Researcher: The target is a 2Fe-2S ferredoxin-type domain-containing protein from Alteromonadales: MTKITFIEANGKHKTVEAENGLSLMVAAMENNITGIPAICNGCCSCGTCLVEFSREDLALTSTKYFGEEQVLEKLKNSNSKSRLACQVIVSDKLANSRVQVI

The starting design is a 93-residue minibinder: EASLKELVDIVQGFSDEDENRLIEESAVMRDVAELPEVKEVLARKDLSFLEKLKRIKEIFERNAHKFSSHAQENIRYWLDEHIALFAIAEANQ

Computed backbone of the complex, before any changes:
């Protein structure tokens, strides 16, 4: 279990215990984090898969692969600190990290 | 903000090679791509990517015991989301 704090788009902070090995997206969905994805459809909609870390926390995230980089390059709201939540795997390295939901 | 429409537009611009790399070079799916049956599906040039995704889901479910419970959960969410995304992308072409 790894303690992670999500910052929802409305500014509300939610700290959850996430199981190691789950993607950040699945952990967020199981903890009812607003803005990370409801059902629908993929790395969807309303800015829901896109998250932002501090630069320090970003360095602790799992490897970014080609598919993620290709999508991030084309997303208008992404920046150098952005990740897709479905591609970040929860591990002990992320303990006490803060994740901004975009 | 990222939206479903924006994602649909992005994936509609992908080549067949780019589509296969979404699976082969993914934090969630790369181990599924190592399954021999999945490699065979990805090599098929006569299948749309939506058809590939549906077949890969069937192959994964038959092999799910080879994956940890957490990996299974990650893979199922990923496949369901991308099947839905590519179904919308095909319907909008």
């Amino acid at each position: 279990m790894t303690k992670i704090t999500f910052i929802e788009a409305n500014g509300k902070h939610k700290t959850v215990e996430a199981e190691n090995g789950l993607s950040l997206m699945v952990a967020a969905m199981e903890n009812n984090i607003t803005g990370i994805p409801a059902i629908c459809n993929g790395c969807c909609s309303c800015g829901t898969c896109l998250v932002e870390f501090s630069r320090e926390d970003l360095a602790l995230t799992s490897t970014k692969y080609f598919g993620e980089e290709q999508v991030l390059e084309k997303l208008k709201n992404s920046n150098s600190k952005s990740r897709l939540a479905c591609q970040v795997i929860v591990s002990d390295k992320l303990a006490n990290s803060r994740v901004q939901v975009i | 903000e990222a939206s479903l429409k924006e994602l649909v537009d992005i994936v509609q611009g992908f080549s067949d090679e780019d589509e296969n790399r979404l699976i082969e070079e993914s934090a969630v799916m790369r181990d599924v791509a190592e399954l021999p049956e999945v490699k065979e599906v990805l090599a098929r040039k006569d299948l749309s990517f939506l058809e590939k995704l549906k077949r890969i889901k069937e192959i994964f479910e038959r092999n799910a015991h080879k994956f940890s419970s957490h990996a299974q959960e990650n893979i199922r969410y990923w496949l369901d989301e991308h099947i839905a995304l590519f179904a919308i992308a095909e319907a909008n072409q």

Where do they meet?

Modeller: Binder helix 1 lies against target Ser45 and Lys74 to Lys76. Helix 2, the following loop and helix 3 cover target Tyr65 to Gln70 and Gln87, while helix 6 meets a hydrophobic target patch, Leu22, Val26 and Met29, flanked by Glu19 and Glu30. Every structure and binding effect here is computed rather than measured.

Researcher: Is Leu4→Val/Glu73→Arg in the binder positive, negative or null for affinity?

Modeller: Strongly positive, as predicted. In helix 6, Glu73 sits near the like charge of target Glu30, whereas Arg73 forms salt bridges with both Glu19 and Glu30 and still touches Leu22. In helix 1, Val4 keeps target Ser45 and adds Cys44. Turning repulsion into attraction is the likelier explanation, although the swaps come together. Both enter the working design.

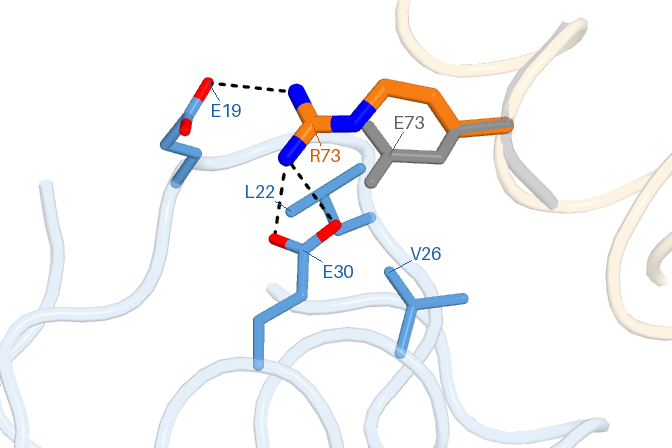
Glu73→Arg, with the old side chain gray, the new one orange, and target Glu19, Leu22, Val26 and Glu30 blue. Dashes in these pictures mark polar contacts in a single prediction; the text goes by what most predictions agree on, which may be fewer bonds.

Researcher: Does Arg30→Lys help, hurt or do nothing?

Modeller: It is predicted to hurt badly. Arg30, in helix 3, rests on target Tyr65, which lysine only grazes, and several helix 1 contacts disappear. The charge is unchanged, so arginine's reach and flat guanidinium group probably matter against the aromatic ring.

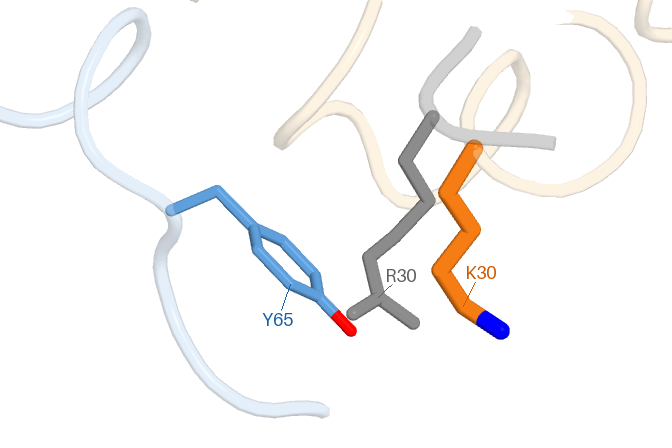
Arg30→Lys beside target Tyr65.

Researcher: Would Ser26→Val compromise the binder's hold?

Modeller: Yes, severely, by prediction. Ser26, in the loop after helix 2, hydrogen-bonds to target Gln87. Valine has no hydroxyl to make that bond, a plausible cause, but the variant cannot be placed reliably on the target, so its contacts are unknown.

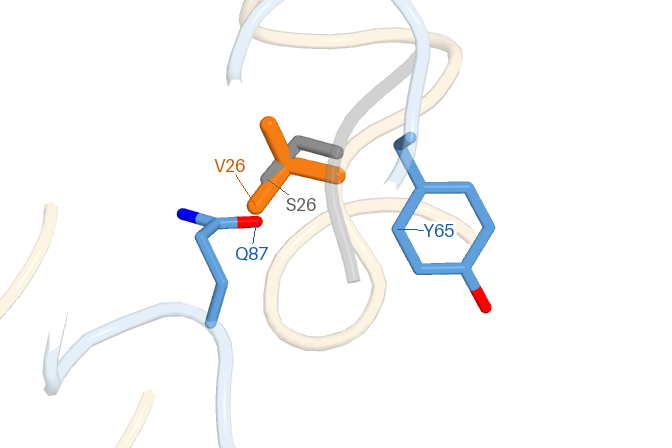
Ser26→Val with target Tyr65 and Gln87.

Researcher: Is Ala2→Ser/Leu85→Trp neutral for binding?

Modeller: No, it is computed to be very detrimental. Position 2 has no stable target contact either way. In helix 6, Leu85 lies against target Ile39, while tryptophan meets Gly47 instead, and helices 1 and 2 lose contacts. The bulky ring may shift the binder, though the serine could also contribute.

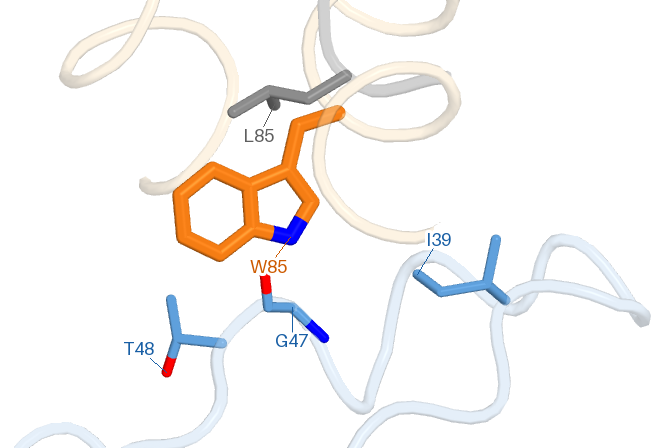
Leu85→Trp with target Ile39, Gly47 and Thr48.

Researcher: How does Ala2→Asp rate for affinity?

Modeller: Strongly negative in the prediction. Neither residue settles against the target from this N-terminal loop, yet binder Val4 loses target Ser45 and binder Glu81 loses target Ile39. Contacts at position 2 do not explain the result.

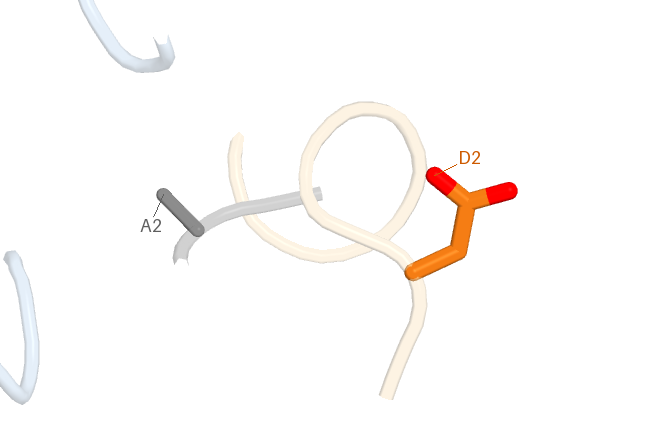
Ala2→Asp, with the old binder laid onto the new pose and no target residue near enough to draw.

Researcher: Does Glu1→Gly/Val4→Leu help or hurt, or is it neutral?

Modeller: It helps predicted binding. Glu1 has no lasting target contact, while glycine brushes target Asn77 and Ile102. Position 4, back to leucine, exchanges target Cys44 and Ser45 for a light touch on Cys43, and helix 6 loses some contacts. A flexible, less acidic terminus might fit better, but the contacts offer no clear explanation. The working design takes both swaps.

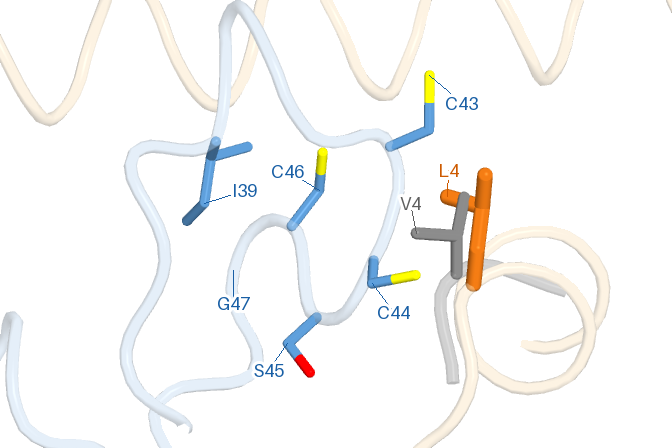
Val4→Leu with target Ile39 and the stretch from Cys43 to Gly47.

Researcher: Would Asp18→Glu loosen the hold?

Modeller: Unlikely; the modelled hold stays about the same. This helix 2 residue bonds to target Gln70 through its backbone, which either side chain allows. The longer glutamate adds packing against Gln70 without evident benefit, so Asp18 stays.

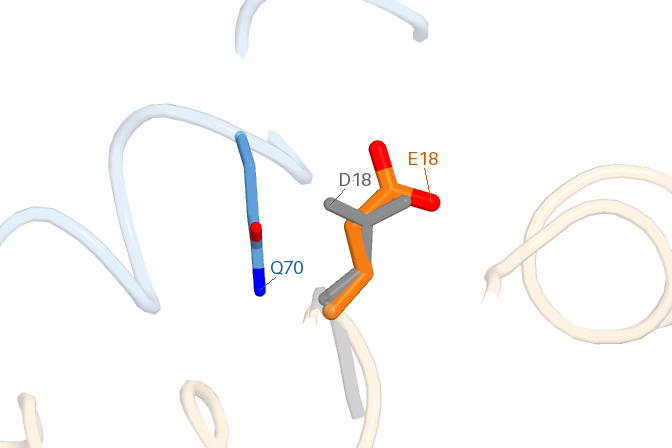
Asp18→Glu beside target Gln70.

Researcher: Is Lys54→Arg a neutral change?

Modeller: Yes, it is expected to be about neutral. Neither residue engages the target from helix 5, and the positive charge is preserved. The working design keeps Lys54.

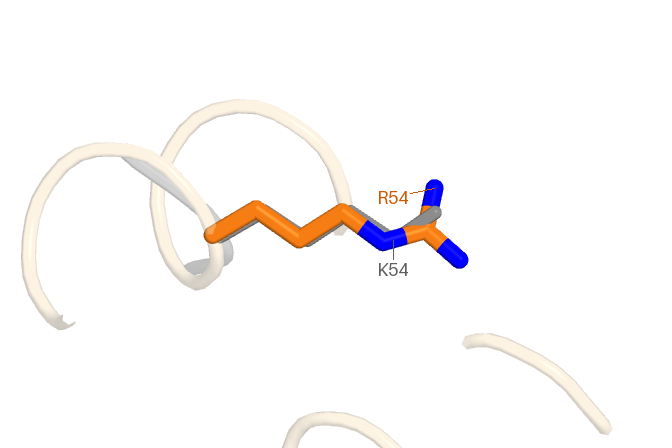
Lys54→Arg, with no target residue close enough to show.

Researcher: Rate Glu6→Met/Arg73→Glu: positive, negative or null?

Modeller: Very negative for predicted affinity. Glu6, in helix 1, lies against target Leu75 and Lys76 and hydrogen-bonds to the Lys76 backbone, a bond methionine's side chain is ill suited to replace. Glu73 would return an acid to the neighbourhood of target Glu19 and Glu30. Either swap could be responsible, and the variant has no trustworthy bound arrangement to inspect.

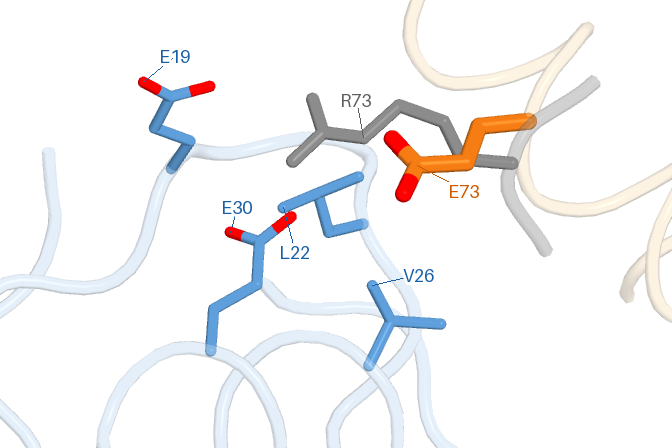
Arg73→Glu with target Glu19, Leu22, Val26 and Glu30.

Researcher: And Leu7→Ala: helps, hurts or neutral?

Modeller: It helps, the prediction says. Leu7, in helix 1, presses against target Ser45 through Thr48, while alanine makes no steady contact. Elsewhere, binder Arg21 gains a hydrogen bond to target Gln70, and binder His70 packs against target Glu19. Removing bulk may let the rest of the interface seat better, so a contact is not necessarily an asset. Ala7 joins the working design.

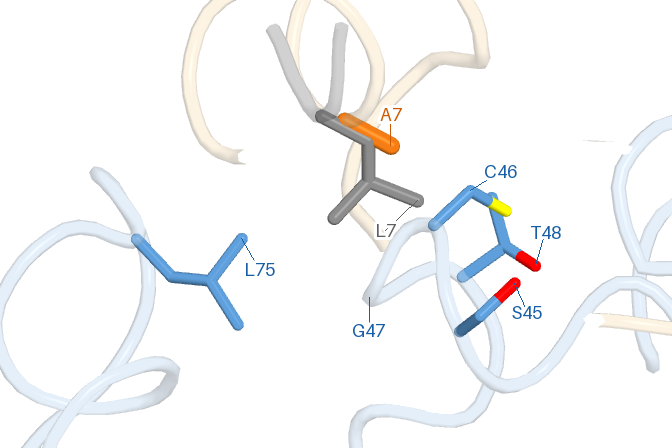
Leu7→Ala with target Ser45, Cys46, Gly47, Thr48 and Leu75.

Researcher: Would Ala27→Ile/Arg73→Glu compromise the hold?

Modeller: Yes, the computed hold is far weaker. Ile27 retains alanine's loop contacts with target Tyr65 and Gln87 and adds Ile89. Glu73, however, gives up the salt bridges and sits near target Glu30, while binder Glu6 and Phe14 lose contacts. Charge repulsion fits the other variants at position 73, though isoleucine's own effect is unresolved.

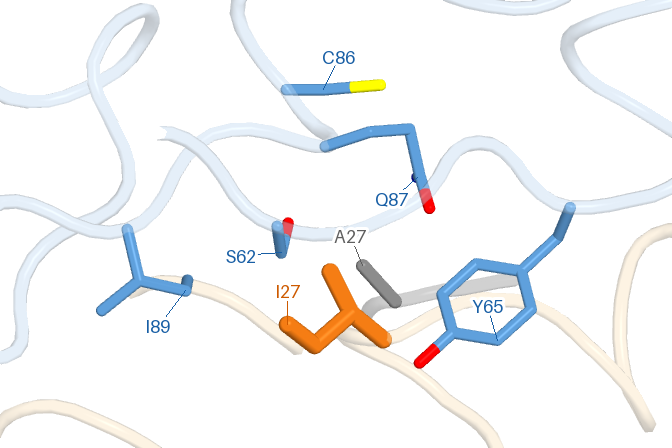
Ala27→Ile with target Tyr65, Gln87, Ile89 and their neighbours.

Researcher: Is Ala2→Leu/Arg30→Lys neutral as far as binding goes?

Modeller: No, it is predicted to be highly detrimental. Ala2 now skims target Thr48 and Leu75, whereas leucine packs against Cys46 and Leu75. Binder Glu6 and Ile10 both lose that same Leu75, perhaps displaced. Lys30 still meets target Tyr65 here, but it fares badly alone in an earlier variant, so leucine cannot simply take the blame.

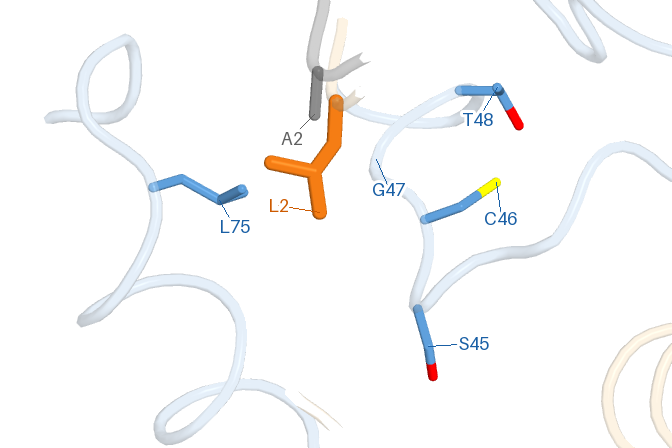
Ala2→Leu with target Ser45 to Thr48 and Leu75.

Researcher: Is Leu22→Asn in the binder positive, negative or null?

Modeller: Negative for modelled affinity, by a wide margin. This helix 2 leucine only lightly touches target Gly67, Gln70 and Val71. Asparagine meets target Tyr65 instead, and binder Asp18 and Arg21 lose their hydrogen bonds to Gln70. Being polar and less favourable in helices, asparagine may disturb how this segment sits.

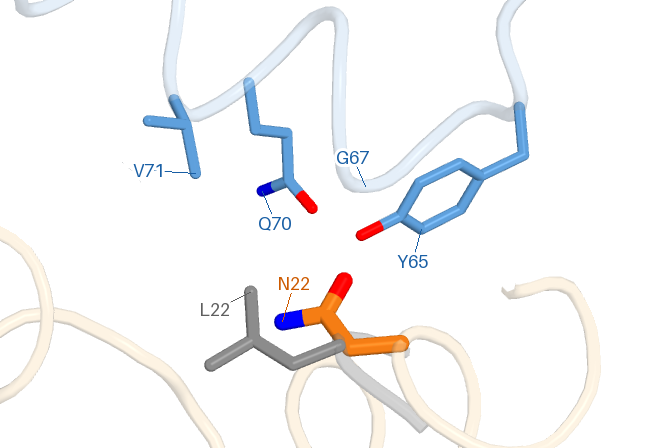
Binder Leu22→Asn with target Tyr65, Gly67, Gln70 and Val71.

Researcher: Does Tyr77→Lys help, hurt or change nothing?

Modeller: It is expected to hurt greatly. Tyr77, in helix 6, covers target Val26 and Met29. Lysine reaches those and Met25 too, but binder Glu6 and Asp18 lose hydrogen bonds to the target. A flexible, charged chain is probably a poor substitute for a ring on this hydrophobic patch.

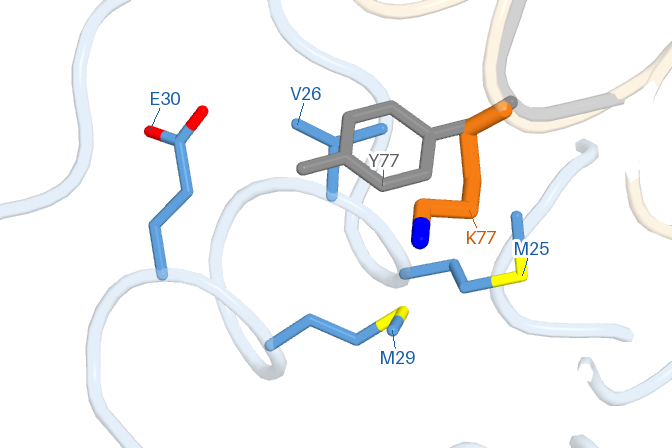
Tyr77→Lys with target Met25, Val26, Met29 and Glu30.

Researcher: Would Arg30→Phe/Glu81→Gln weaken the hold?

Modeller: Yes, a large loss is predicted. Phenylalanine hardly reaches target Tyr65, arginine's packing partner. In helix 6, Gln81 keeps glutamate's contact with target Cys43 and adds Asn41, while binder Glu6 and Asp18 again lose their bonds. The result fits a preference for arginine at position 30, without separating the swaps.

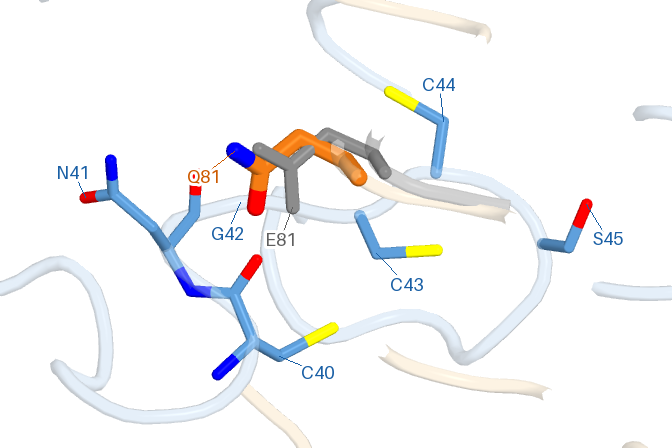
Glu81→Gln with target Cys40 to Ser45, including Asn41 and Cys43.

Researcher: Is Glu25→Trp/Ser26→Gln neutral?

Modeller: No, computed binding is far worse. Trp25 preserves the loop's backbone bond to target Gly67 but loses glutamate's packing against Phe66. Gln26 still hydrogen-bonds to target Gln87, and now presses against it and Gly67. Keeping that bond is apparently insufficient; larger residues may crowd the loop.

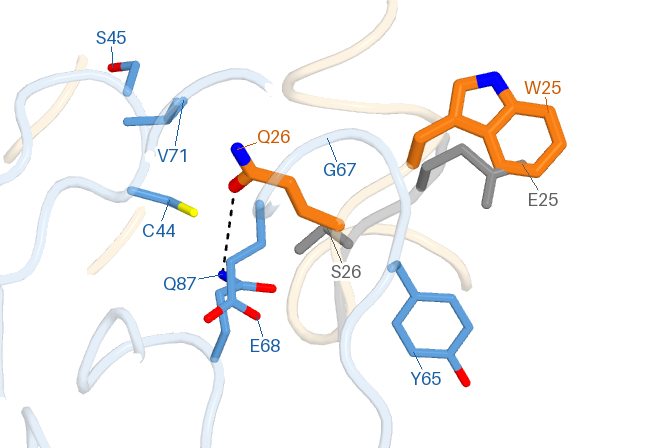
Glu25→Trp/Ser26→Gln with target residues including Tyr65, Gly67, Glu68 and Gln87.

Researcher: How would you rate Glu25→Tyr/Asn74→Leu for affinity?

Modeller: Strongly negative, by prediction. Asn74, in helix 6, hydrogen-bonds to the backbone of target Gly21 and Ser23, which leucine's side chain cannot do. Tyrosine also replaces the glutamate that meets target Phe66. No dependable complex emerges, so both explanations remain inferences.

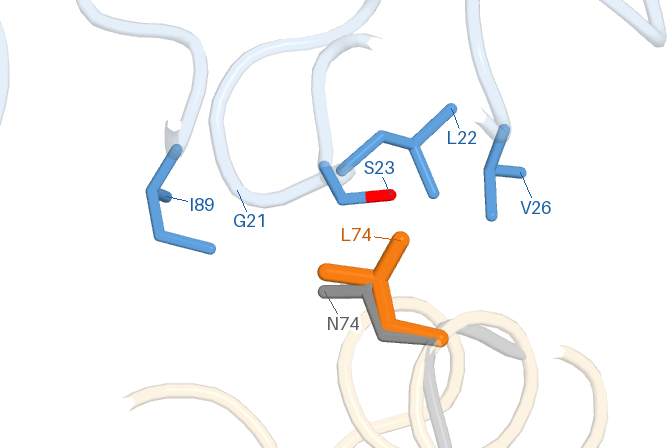
Asn74→Leu, with the variant laid onto the earlier design's pose, near target Gly21, Leu22, Ser23, Val26 and Ile89.

Researcher: Rate Glu25→Lys/Ser26→Tyr: helps, hurts or neutral?

Modeller: It hurts modelled binding severely. Lys25 keeps the backbone bond to target Gly67 but leaves Phe66. Tyr26 lies against target Gly67, Glu68 and Gln87 without serine's hydrogen bond, and binder Glu6 and Phe14 lose contacts. Crowding is again plausible, although the charge reversal may contribute.

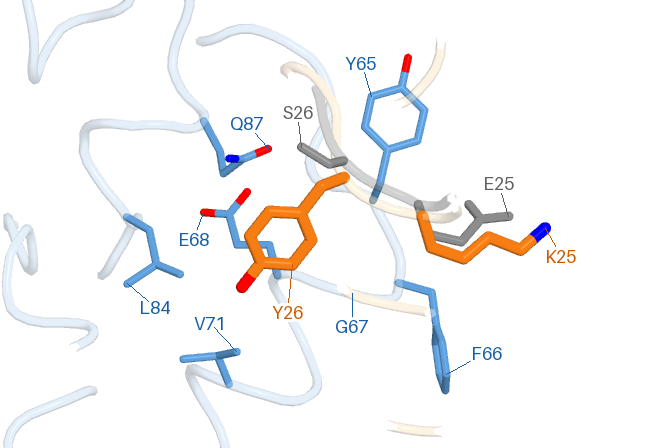
Glu25→Lys/Ser26→Tyr with target Tyr65 to Glu68, Leu84 and Gln87.

Researcher: Which design comes out best overall?

Modeller: The working design carrying Glu1→Gly/Leu7→Ala/Glu73→Arg, with position 4 back at its original leucine. It is predicted to bind far better than the start, with a confidently modelled interface in which Gly1 forms a backbone hydrogen bond with target Ile102.

Its sequence is: GASLKEAVDIVQGFSDEDENRLIEESAVMRDVAELPEVKEVLARKDLSFLEKLKRIKEIFERNAHKFSSHAQRNIRYWLDEHIALFAIAEANQ

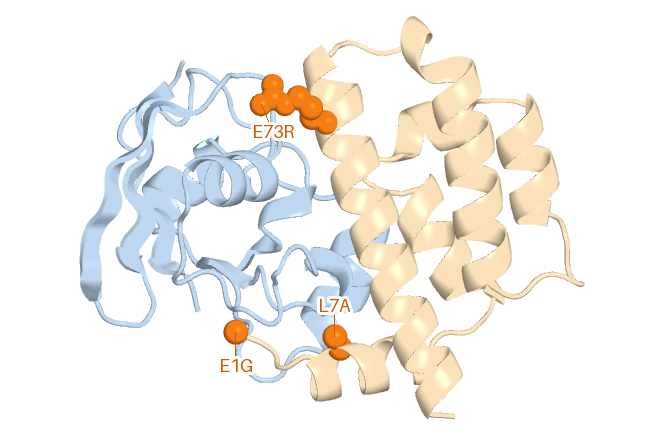
The whole final complex, with the target pale blue, the binder pale orange and the side chains that differ from the start as orange spheres.

Researcher: What does this target want from a binder?

Modeller: Along helix 6, the predictions favour Arg73 between target Glu19 and Glu30, hydrogen-bonding side chains at His70 and Asn74 for the adjoining target backbone, and aromatic Tyr77 over target Val26 and Met29. In the middle of the binder, they favour Glu25 against target Phe66, small, polar Ser26 at Gln87 and Arg30 on Tyr65, with leucine retained at binder position 22. Binder Asp18 and Arg21 hold target Gln70, while binder Glu6, Ile10 and Phe14 cover target Val71 and Lys74 to Lys76. Position 7 does better with alanine than leucine.

They argue against an acid at binder position 2 or 73, lysine at 30 or 77, asparagine at 22, and extra bulk at 25 and 26. The preferences at 6, 25, 73 and 74 rest on paired swaps and are less certain. Added local packing often accompanies worse predicted binding and lost contacts elsewhere, so each swap is best judged across the whole interface.